# Side-chain changes in a nanobody against an Actinomadura nuclear transport factor 2 family protein

Target sequence: MTADNKSIVQRALAELLQTGSVDALEPLLSDDFLHHRPDSTSKTKAEWLAAVQSALTPLAGMQVEIEHLLADGDHVVMHSRRRLPDGGPETAVIDIWRIDGGLIAECWETIEPAAQAAANLTWWEPVR

Starting nanobody (VHH): QVQLVESGGGSVQAGGSLRLSCAASGSIFKKYSFGWFRQAPGKEREGVAALFKAINSTYYANSVKGRFTVSLDNAKNTVYLQMNSLKPEDTALYYCAAGLILDRRDFLRGEYDYWGQGTQVTVSA

The predicted pose of the binder on its target:
């Protein structure tokens, strides 16, 4: 059910933050898991878990506020704000998760750092 | 049988402080996030403070921000609401609530599974 799907996503985030390790995250992902970025790049399960593990040290102490956690069918949308400690950077994140058979099968992630938000309003202008 | 029990209410003069307690069963305390709500006579119930325990995140209504603080005592399976600089407008029946509440939207909607009976807070001018 959709409520169960929201809980799967929340548990994945909570385990990662509490343990600082991808070990609890790995069994929540399907074998064919893919993680997508807005630049049309994707990571496999192994590639993504390695990237997440590498990020856990520089993200130590990160505060996460979940503004909206929404579900429709097998998709879950997480709208969050994340901030590093000691006046560090803040970013908005949109994650869209697809759940299949009780496992996380796909993620589409968009990250917009607060420092870049105003410049992004004119995305149609050439950067050269 | 009883899942959440509030205590610590009472009468104080404006500017005073109170600490509310919410004692939970061990299984509820371990599993769920918590919220504090209040209802004044003739008004709708409103969210006061939320604790999203799994991610160690808190939220406060604008009317209490800076004056109220939520905290935990893991040894006693108890959630606290410290209320400082109390105003007559804070007079209300205060409720503790517990549930698998994962975001601010569902907190504001009061989508909790378990509710206490409430404890009265009265702030005189």
């Amino acid at each position: 059910m959709t409520a169960d799907n929201k809980s799967i996503v929340q548990r994945a985030l909570a385990e990662l933050l509490q343990t600082g390790s991808v070990d609890a995250l790995e069994p929540l992902l399907s074998d064919d898991f893919l993680h997508h970025r807005p630049d049309s790049t994707s990571k496999t399960k192994a590639e993504w878990l390695a990237a997440v593990q590498s990020a856990l040290t520089p993200l130590a102490g990160m505060q996460v506020e979940i503004e909206h956690l929404l579900a429709d069918g097998d998709h879950v949308v997480m709208h969050s704000r994340r901030r590093l400690p000691d006046g560090g950077p803040e970013t908005a994140v949109i994650d869209i998760w697809r759940i299949d058979g009780g496992l996380i099968a796909e993620c589409w992630e968009t990250i917009e750092p607060a420092a870049q938000a105003a410049a992004n309003l004119t995305w149609w202008e050439p950067v050269r | 049988q009883v899942q959440l029990v509030e205590s610590g209410g009472g009468s104080v003069q404006a500017g005073g402080s109170l600490r509310l307690s919410c004692a939970a069963s061990g299984s509820i305390f371990k599993k769920y996030s918590f919220g504090w709500f209040r209802q004044a006579p003739g008004k709708e119930r409103e969210g006061v403070a939320a604790l999203f325990k799994a991610i160690n995140s808190t939220y406060y209504a604008n009317s209490v921000k800076g004056r109220f603080t939520v905290s935990l005592d893991n040894a006693k399976n108890t959630v606290y609401l410290q209320m400082n600089s109390l105003k007559p407008e804070d007079t209300a029946l205060y409720y503790c609530a517990a549930g698998l509440i994962l975001d601010r939207r569902d907190f504001l909607r009061g989508e909790y599974d378990y509710w206490g009976q409430g404890t009265q807070v009265t702030v005189s001018a």

The target site combines a helical stretch, Lys6 to Gln18, with a strand, Val64 to Leu70. Numbering is sequential along each chain, without an antibody scheme. The nanobody engages through CDR2 (Ala54, Ile55, Ser57) and CDR3 (Leu102 to Asp106), and all changes are made in the nanobody. Nothing has been assayed: all structures and binding effects are model predictions.

## 1. A54F, I55F, R104I

Together, A54F, I55F and R104I rank far below the starting design, with no reliable pose. Ile55 originally packs against target Leu13, Leu17 and Ile66, where two new aromatic rings may crowd the surface. Isoleucine also cannot replace Arg104's salt bridge to target Glu67.

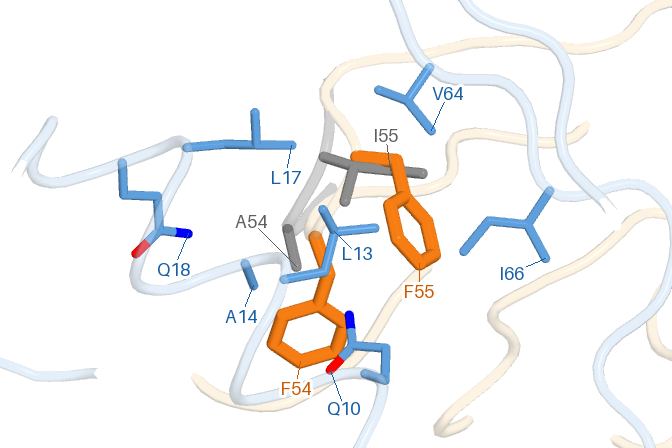
I55F and A54F overlaid on the earlier pose near target Leu13, Leu17 and Gln18, with old side chains gray, new ones orange and target residues blue. Each close-up shows one of several predicted models, with close polar atoms joined by dashes; some don't hold up in repeat predictions, and the text doesn't count them.

## 2. R104P, R105P

R104P with R105P is predicted to impair binding severely, and the placement becomes uncertain. Arg104 forms a backbone hydrogen bond with target Ile66, while Arg105 rests on target His68 and Leu70. Prolines lack an amide hydrogen and restrict the backbone, which probably disrupts this strand pairing.

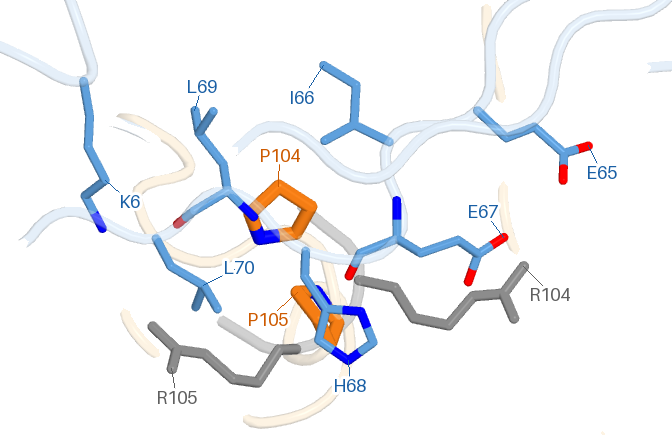
R104P and R105P overlaid on the earlier pose along target Glu65 to Leu70.

## 3. D103Q, R105I, D106S

This design, with D103Q, R105I and D106S, ranks much lower and has no dependable pose. Asp103 hydrogen-bonds to the backbone of target Leu69, and Asp106 pairs with target Lys6. Losing both carboxylates may outweigh removing Arg105's positive charge from beside that lysine.

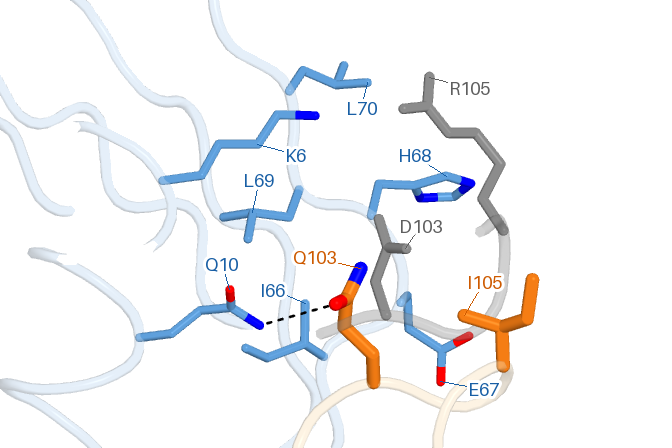
D103Q and R105I near target Lys6, His68 and Leu69.

## 4. S57Y, R104H

Combining S57Y and R104H is predicted to impair binding greatly, leaving the pose unresolved. Tyrosine may be too long to repeat Ser57's hydrogen bond to the backbone of target Val64. Histidine, mostly neutral, is a poor substitute for arginine beside target Glu67.

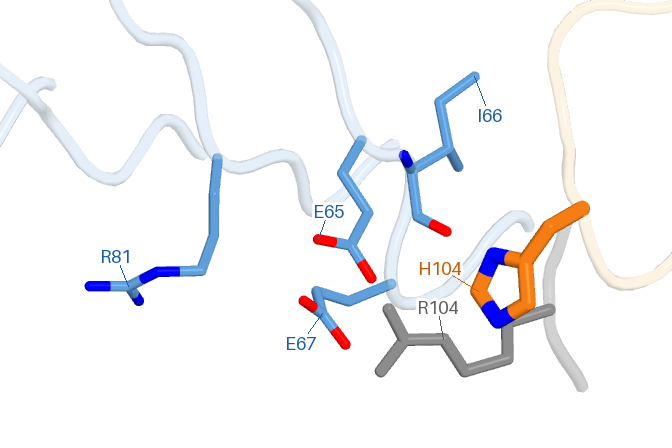
R104H near target Glu65, Ile66 and Glu67.

## 5. I55F, L102V, R104Y

I55F, L102V and R104Y rank far lower, without a credible pose. Valine shortens the side chain lying against target Gln10, phenylalanine enlarges the one on the hydrophobic patch, and tyrosine removes the charge facing target Glu67. Any of these could contribute.

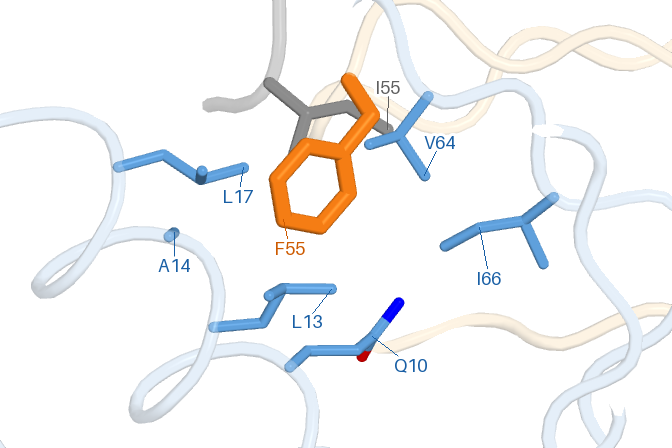
I55F near target Leu13, Leu17 and Ile66.

## 6. L100N, L102M

L100N with L102M is predicted to improve binding, and this design becomes the running best. Leu100 has no persistent contact, whereas Asn100 grazes target Ser7. Flexible Met102 extends leucine's packing on target Gln10 to Lys6, Ser7 and Leu69. Ile55 also reaches target Ala14, although Asp106 loses its salt bridge. Broader packing may explain the gain, but neither change is tested alone.

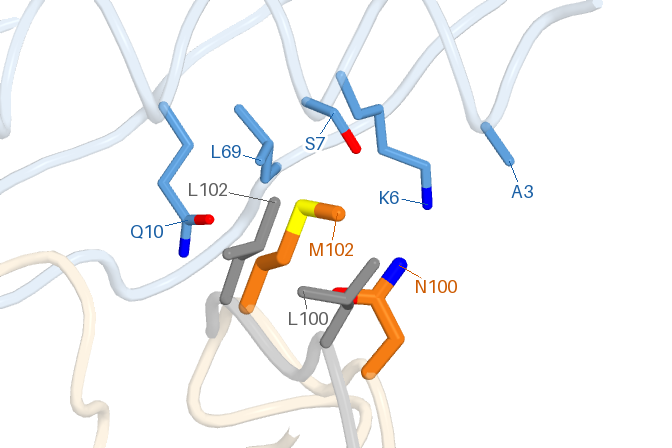
L102M and L100N near target Lys6, Ser7, Gln10 and Leu69.

## 7. D103V, R104H, R105H

Against the new running best, D103V, R104H and R105H rank far lower, with no trustworthy placement. The original residues follow the target strand from Ile66 to Leu69. Valine cannot hydrogen-bond through its side chain, and His104 is unlikely to preserve the salt bridge.

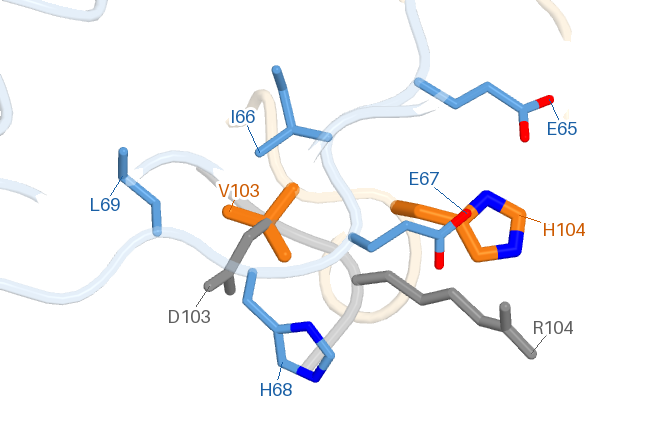
D103V and R104H along target Glu65 to Leu69.

## 8. M102L, Y112L

M102L plus Y112L is predicted to impair binding sharply, and no clear pose emerges. Leucine may give up methionine's wider reach over the target helix, though the starting design accommodates it. Tyr112 in CDR3 makes no lasting target contact, so any effect there is presumably indirect.

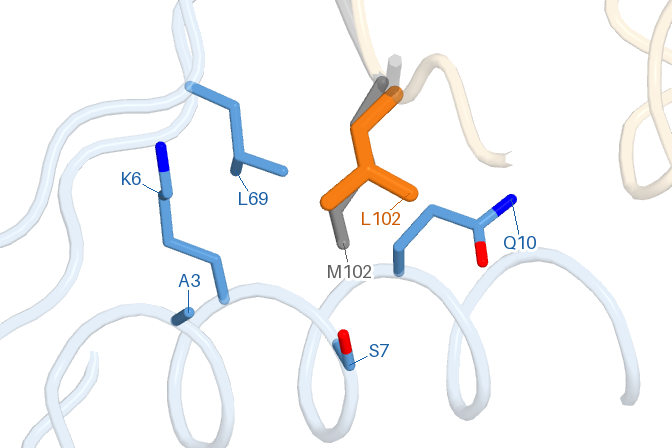
M102L near target Lys6, Ser7, Gln10 and Leu69.

## 9. S57G, T58V, R104E

With S57G, T58V and R104E, the design ranks much lower and cannot be placed reliably. Glycine removes the hydroxyl that bonds to target Val64, while Thr58 only brushes target Glu65. Glu104 puts a negative charge where arginine meets target Glu67, probably causing repulsion.

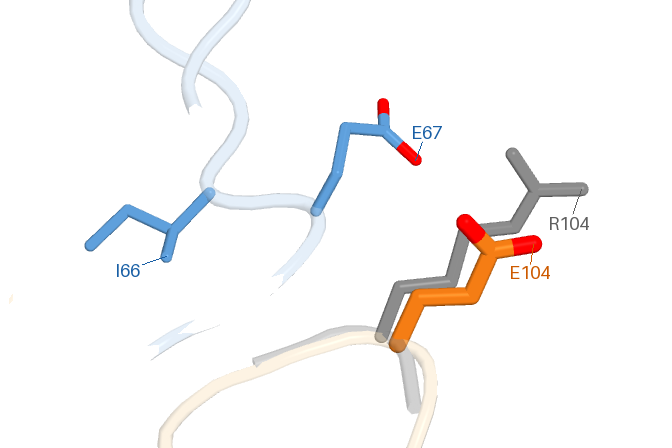
R104E overlaid on the earlier pose near target Ile66 and Glu67.

## 10. I55M, S57R, M102E

A large predicted impairment of binding follows I55M, S57R and M102E, along with an uncertain pose. Glutamate brings charge to where Met102 packs against the target helix and Leu69. Arginine replaces a compact hydrogen-bonding serine, and methionine may fit the hydrophobic patch less snugly than Ile55.

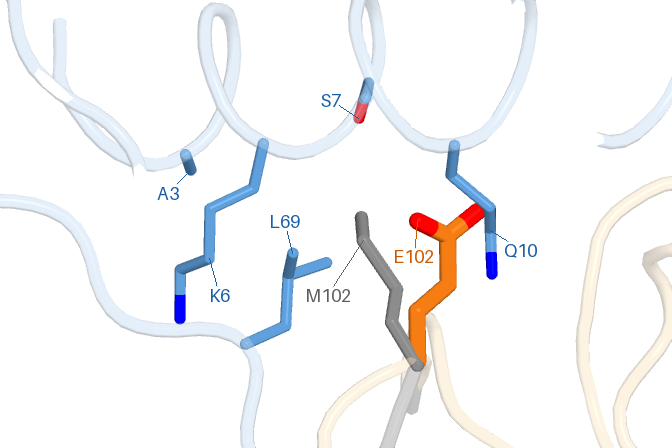
M102E overlaid on the earlier pose near target Lys6, Gln10 and Leu69.

## 11. A54L, I55R, R104S

A54L, I55R and R104S rank far below the running best, with no convincing pose. Leucine adds bulk where Ala54 now lies against target Gln10. Arg55 would bring charge among the target's leucines, which is likely costly, and Ser104 cannot form a salt bridge.

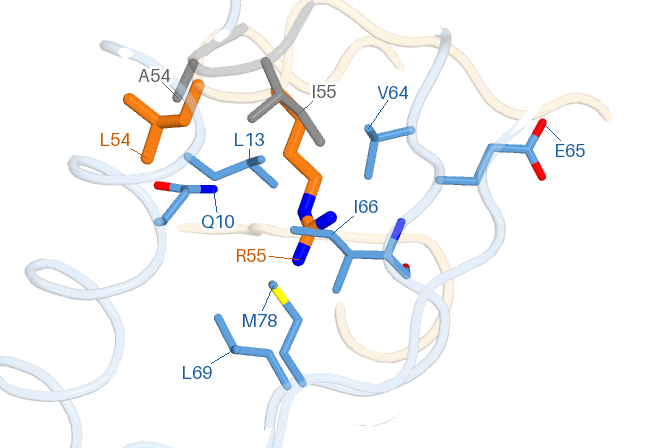
I55R and A54L overlaid on the earlier pose near target Gln10, Leu13 and Ile66.

## 12. A54M, I55L, S57E

Changing CDR2 with A54M, I55L and S57E is predicted to impair binding heavily, and the pose is indeterminate. Leucine preserves hydrophobicity but alters shape, methionine may crowd target Gln10, and glutamate cannot donate serine's hydrogen bond. An unchanged CDR3 appears insufficient to hold the complex.

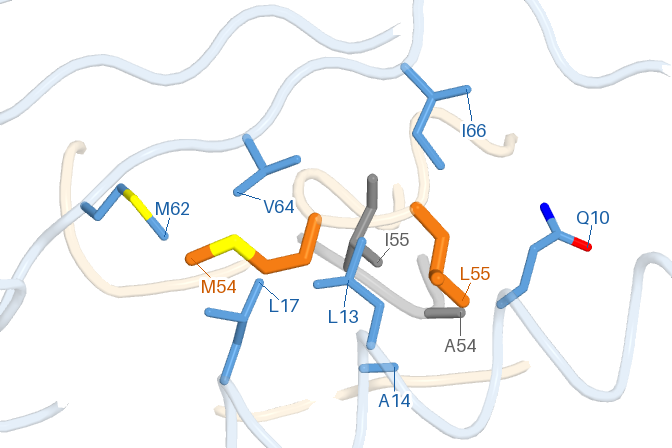
I55L and A54M near target Gln10, Leu13, Leu17 and Ile66.

## 13. S57L, R104F, R105I

The design carrying S57L, R104F and R105I ranks far lower and lacks a settled pose. Nonpolar replacements could keep the backbone bonds to target Ile66 and Glu67, but cannot supply Ser57's hydroxyl or Arg104's charge. Hydrophobic packing probably compensates poorly along this strand.

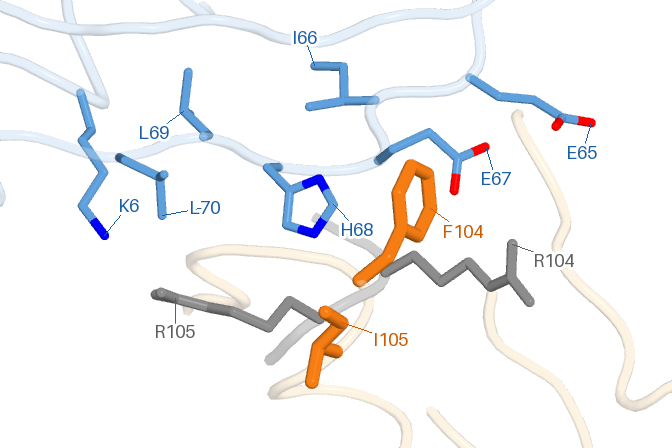
R105I and R104F overlaid on the earlier pose along target Glu65 to Leu70.

## 14. N100L, R105I

N100L and R105I are predicted to impair binding greatly. Ile105 keeps arginine's backbone bond to target Glu67 and its packing on His68, and Asp106 regains target Lys6. Leu100 grazes target Gln10 instead of Ser7. Met102 gains target Ile66 but leaves Lys6 and Ser7, while Ile55 leaves Ala14. Reduced helix contact may contribute, but hardly explains so large a drop.

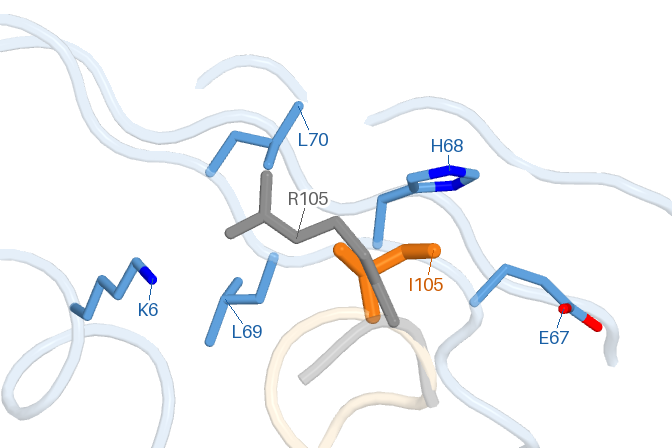
R105I near target Lys6, Glu67 and His68.

## 15. A54R, S57D, D103S

A54R, S57D and D103S together rank much lower, with no secure placement. Arginine may be too large beside target Gln10. Aspartate is a poor hydrogen-bond donor for the backbone of target Val64, and Ser103 may fall short of the Leu69 backbone.

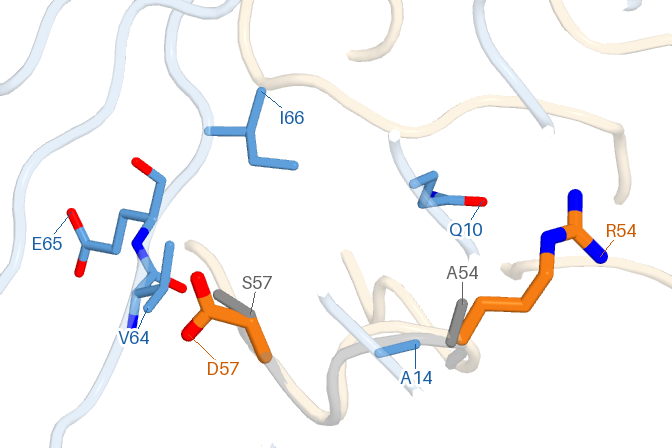
A54R and S57D overlaid on the earlier pose near target Gln10, Ala14 and Val64.

## 16. F34L, M102L, Y112L

F34L, M102L and Y112L are predicted to improve binding, giving a new running best. Leu102 packs only on target Gln10, but Asn100 now hydrogen-bonds to that glutamine. Arg105 recovers target Leu70, and Asp106 its salt bridge to Lys6. Positions 34 and 112 have no stable target contact before or after. Only F34L, in CDR1, separates this design from design 8, so it accounts for the rescue, perhaps by letting CDR3 settle differently.

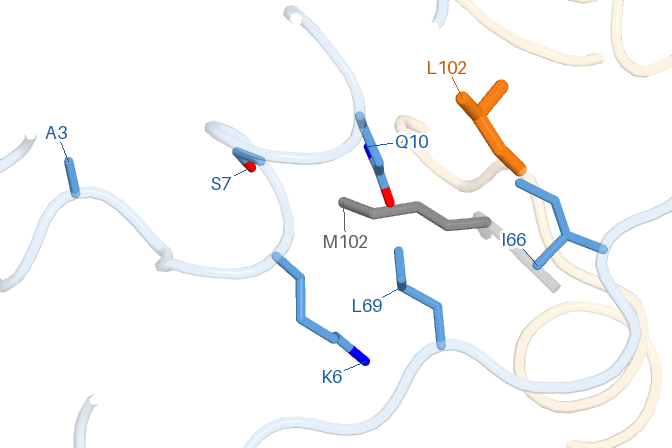
M102L near target Lys6, Gln10, Ile66 and Leu69.

## 17. N100L, I101V

N100L with I101V ranks far below the running best. Leucine loses Asn100's hydrogen bonds and only skims target Gln10, as position 101 does with either side chain. CDR2 gains contacts with target Met62 and Val64, but CDR3 loses some with Glu67 and His68. The missing amide is a plausible cause, though it is not isolated.

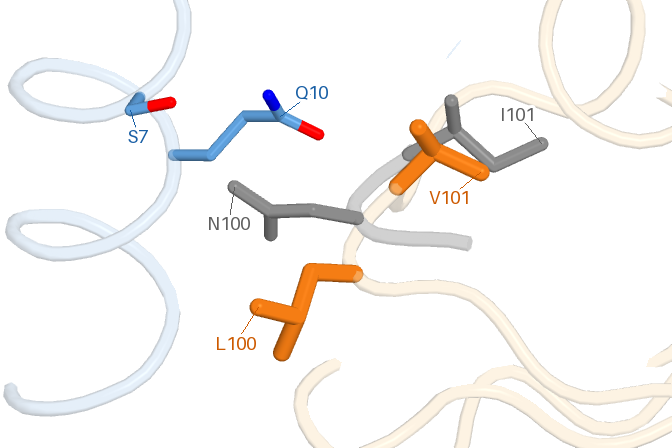
N100L and I101V near target Ser7 and Gln10.

## What the predictions favor

Design 16 is the overall best, carrying F34L, L100N and Y112L relative to the start. It ranks far higher than the starting design, with moderate confidence in its predicted interface.

Final nanobody: QVQLVESGGGSVQAGGSLRLSCAASGSIFKKYSLGWFRQAPGKEREGVAALFKAINSTYYANSVKGRFTVSLDNAKNTVYLQMNSLKPEDTALYYCAAGNILDRRDFLRGELDYWGQGTQVTVSA

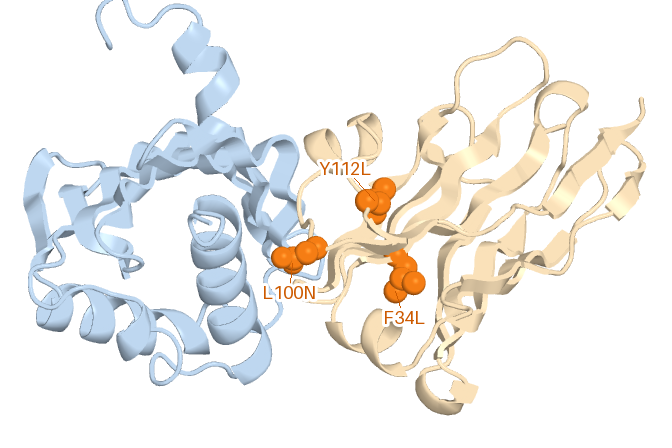
The final complex, with the target pale blue, the nanobody pale orange and side chains differing from the start as orange spheres.

In CDR2, the predictions favor small Ala54, whose backbone bonds to target Gln18, branched hydrophobic Ile55 on target Leu13, Leu17 and Ile66, and Ser57's hydroxyl at the Val64 backbone.

In CDR3, they favor Asn100's amide and a nonpolar residue at 102 against target Gln10. Asp103 bonds to the target Leu69 backbone, and Arg104 forms salt bridges with target Glu65 and Glu67. Arg105 packs on target His68 and Leu70, while Asp106 pairs with nearby Lys6. Away from the interface, Leu34 is favored when Leu102 and Leu112 are present.

The predictions disfavor bulk at 54 and 57, charge at 55 and 102, leucine at 100, loss of charge at 103 or 104, and prolines along the target strand. Because these changes come in combinations, each individual preference remains an inference.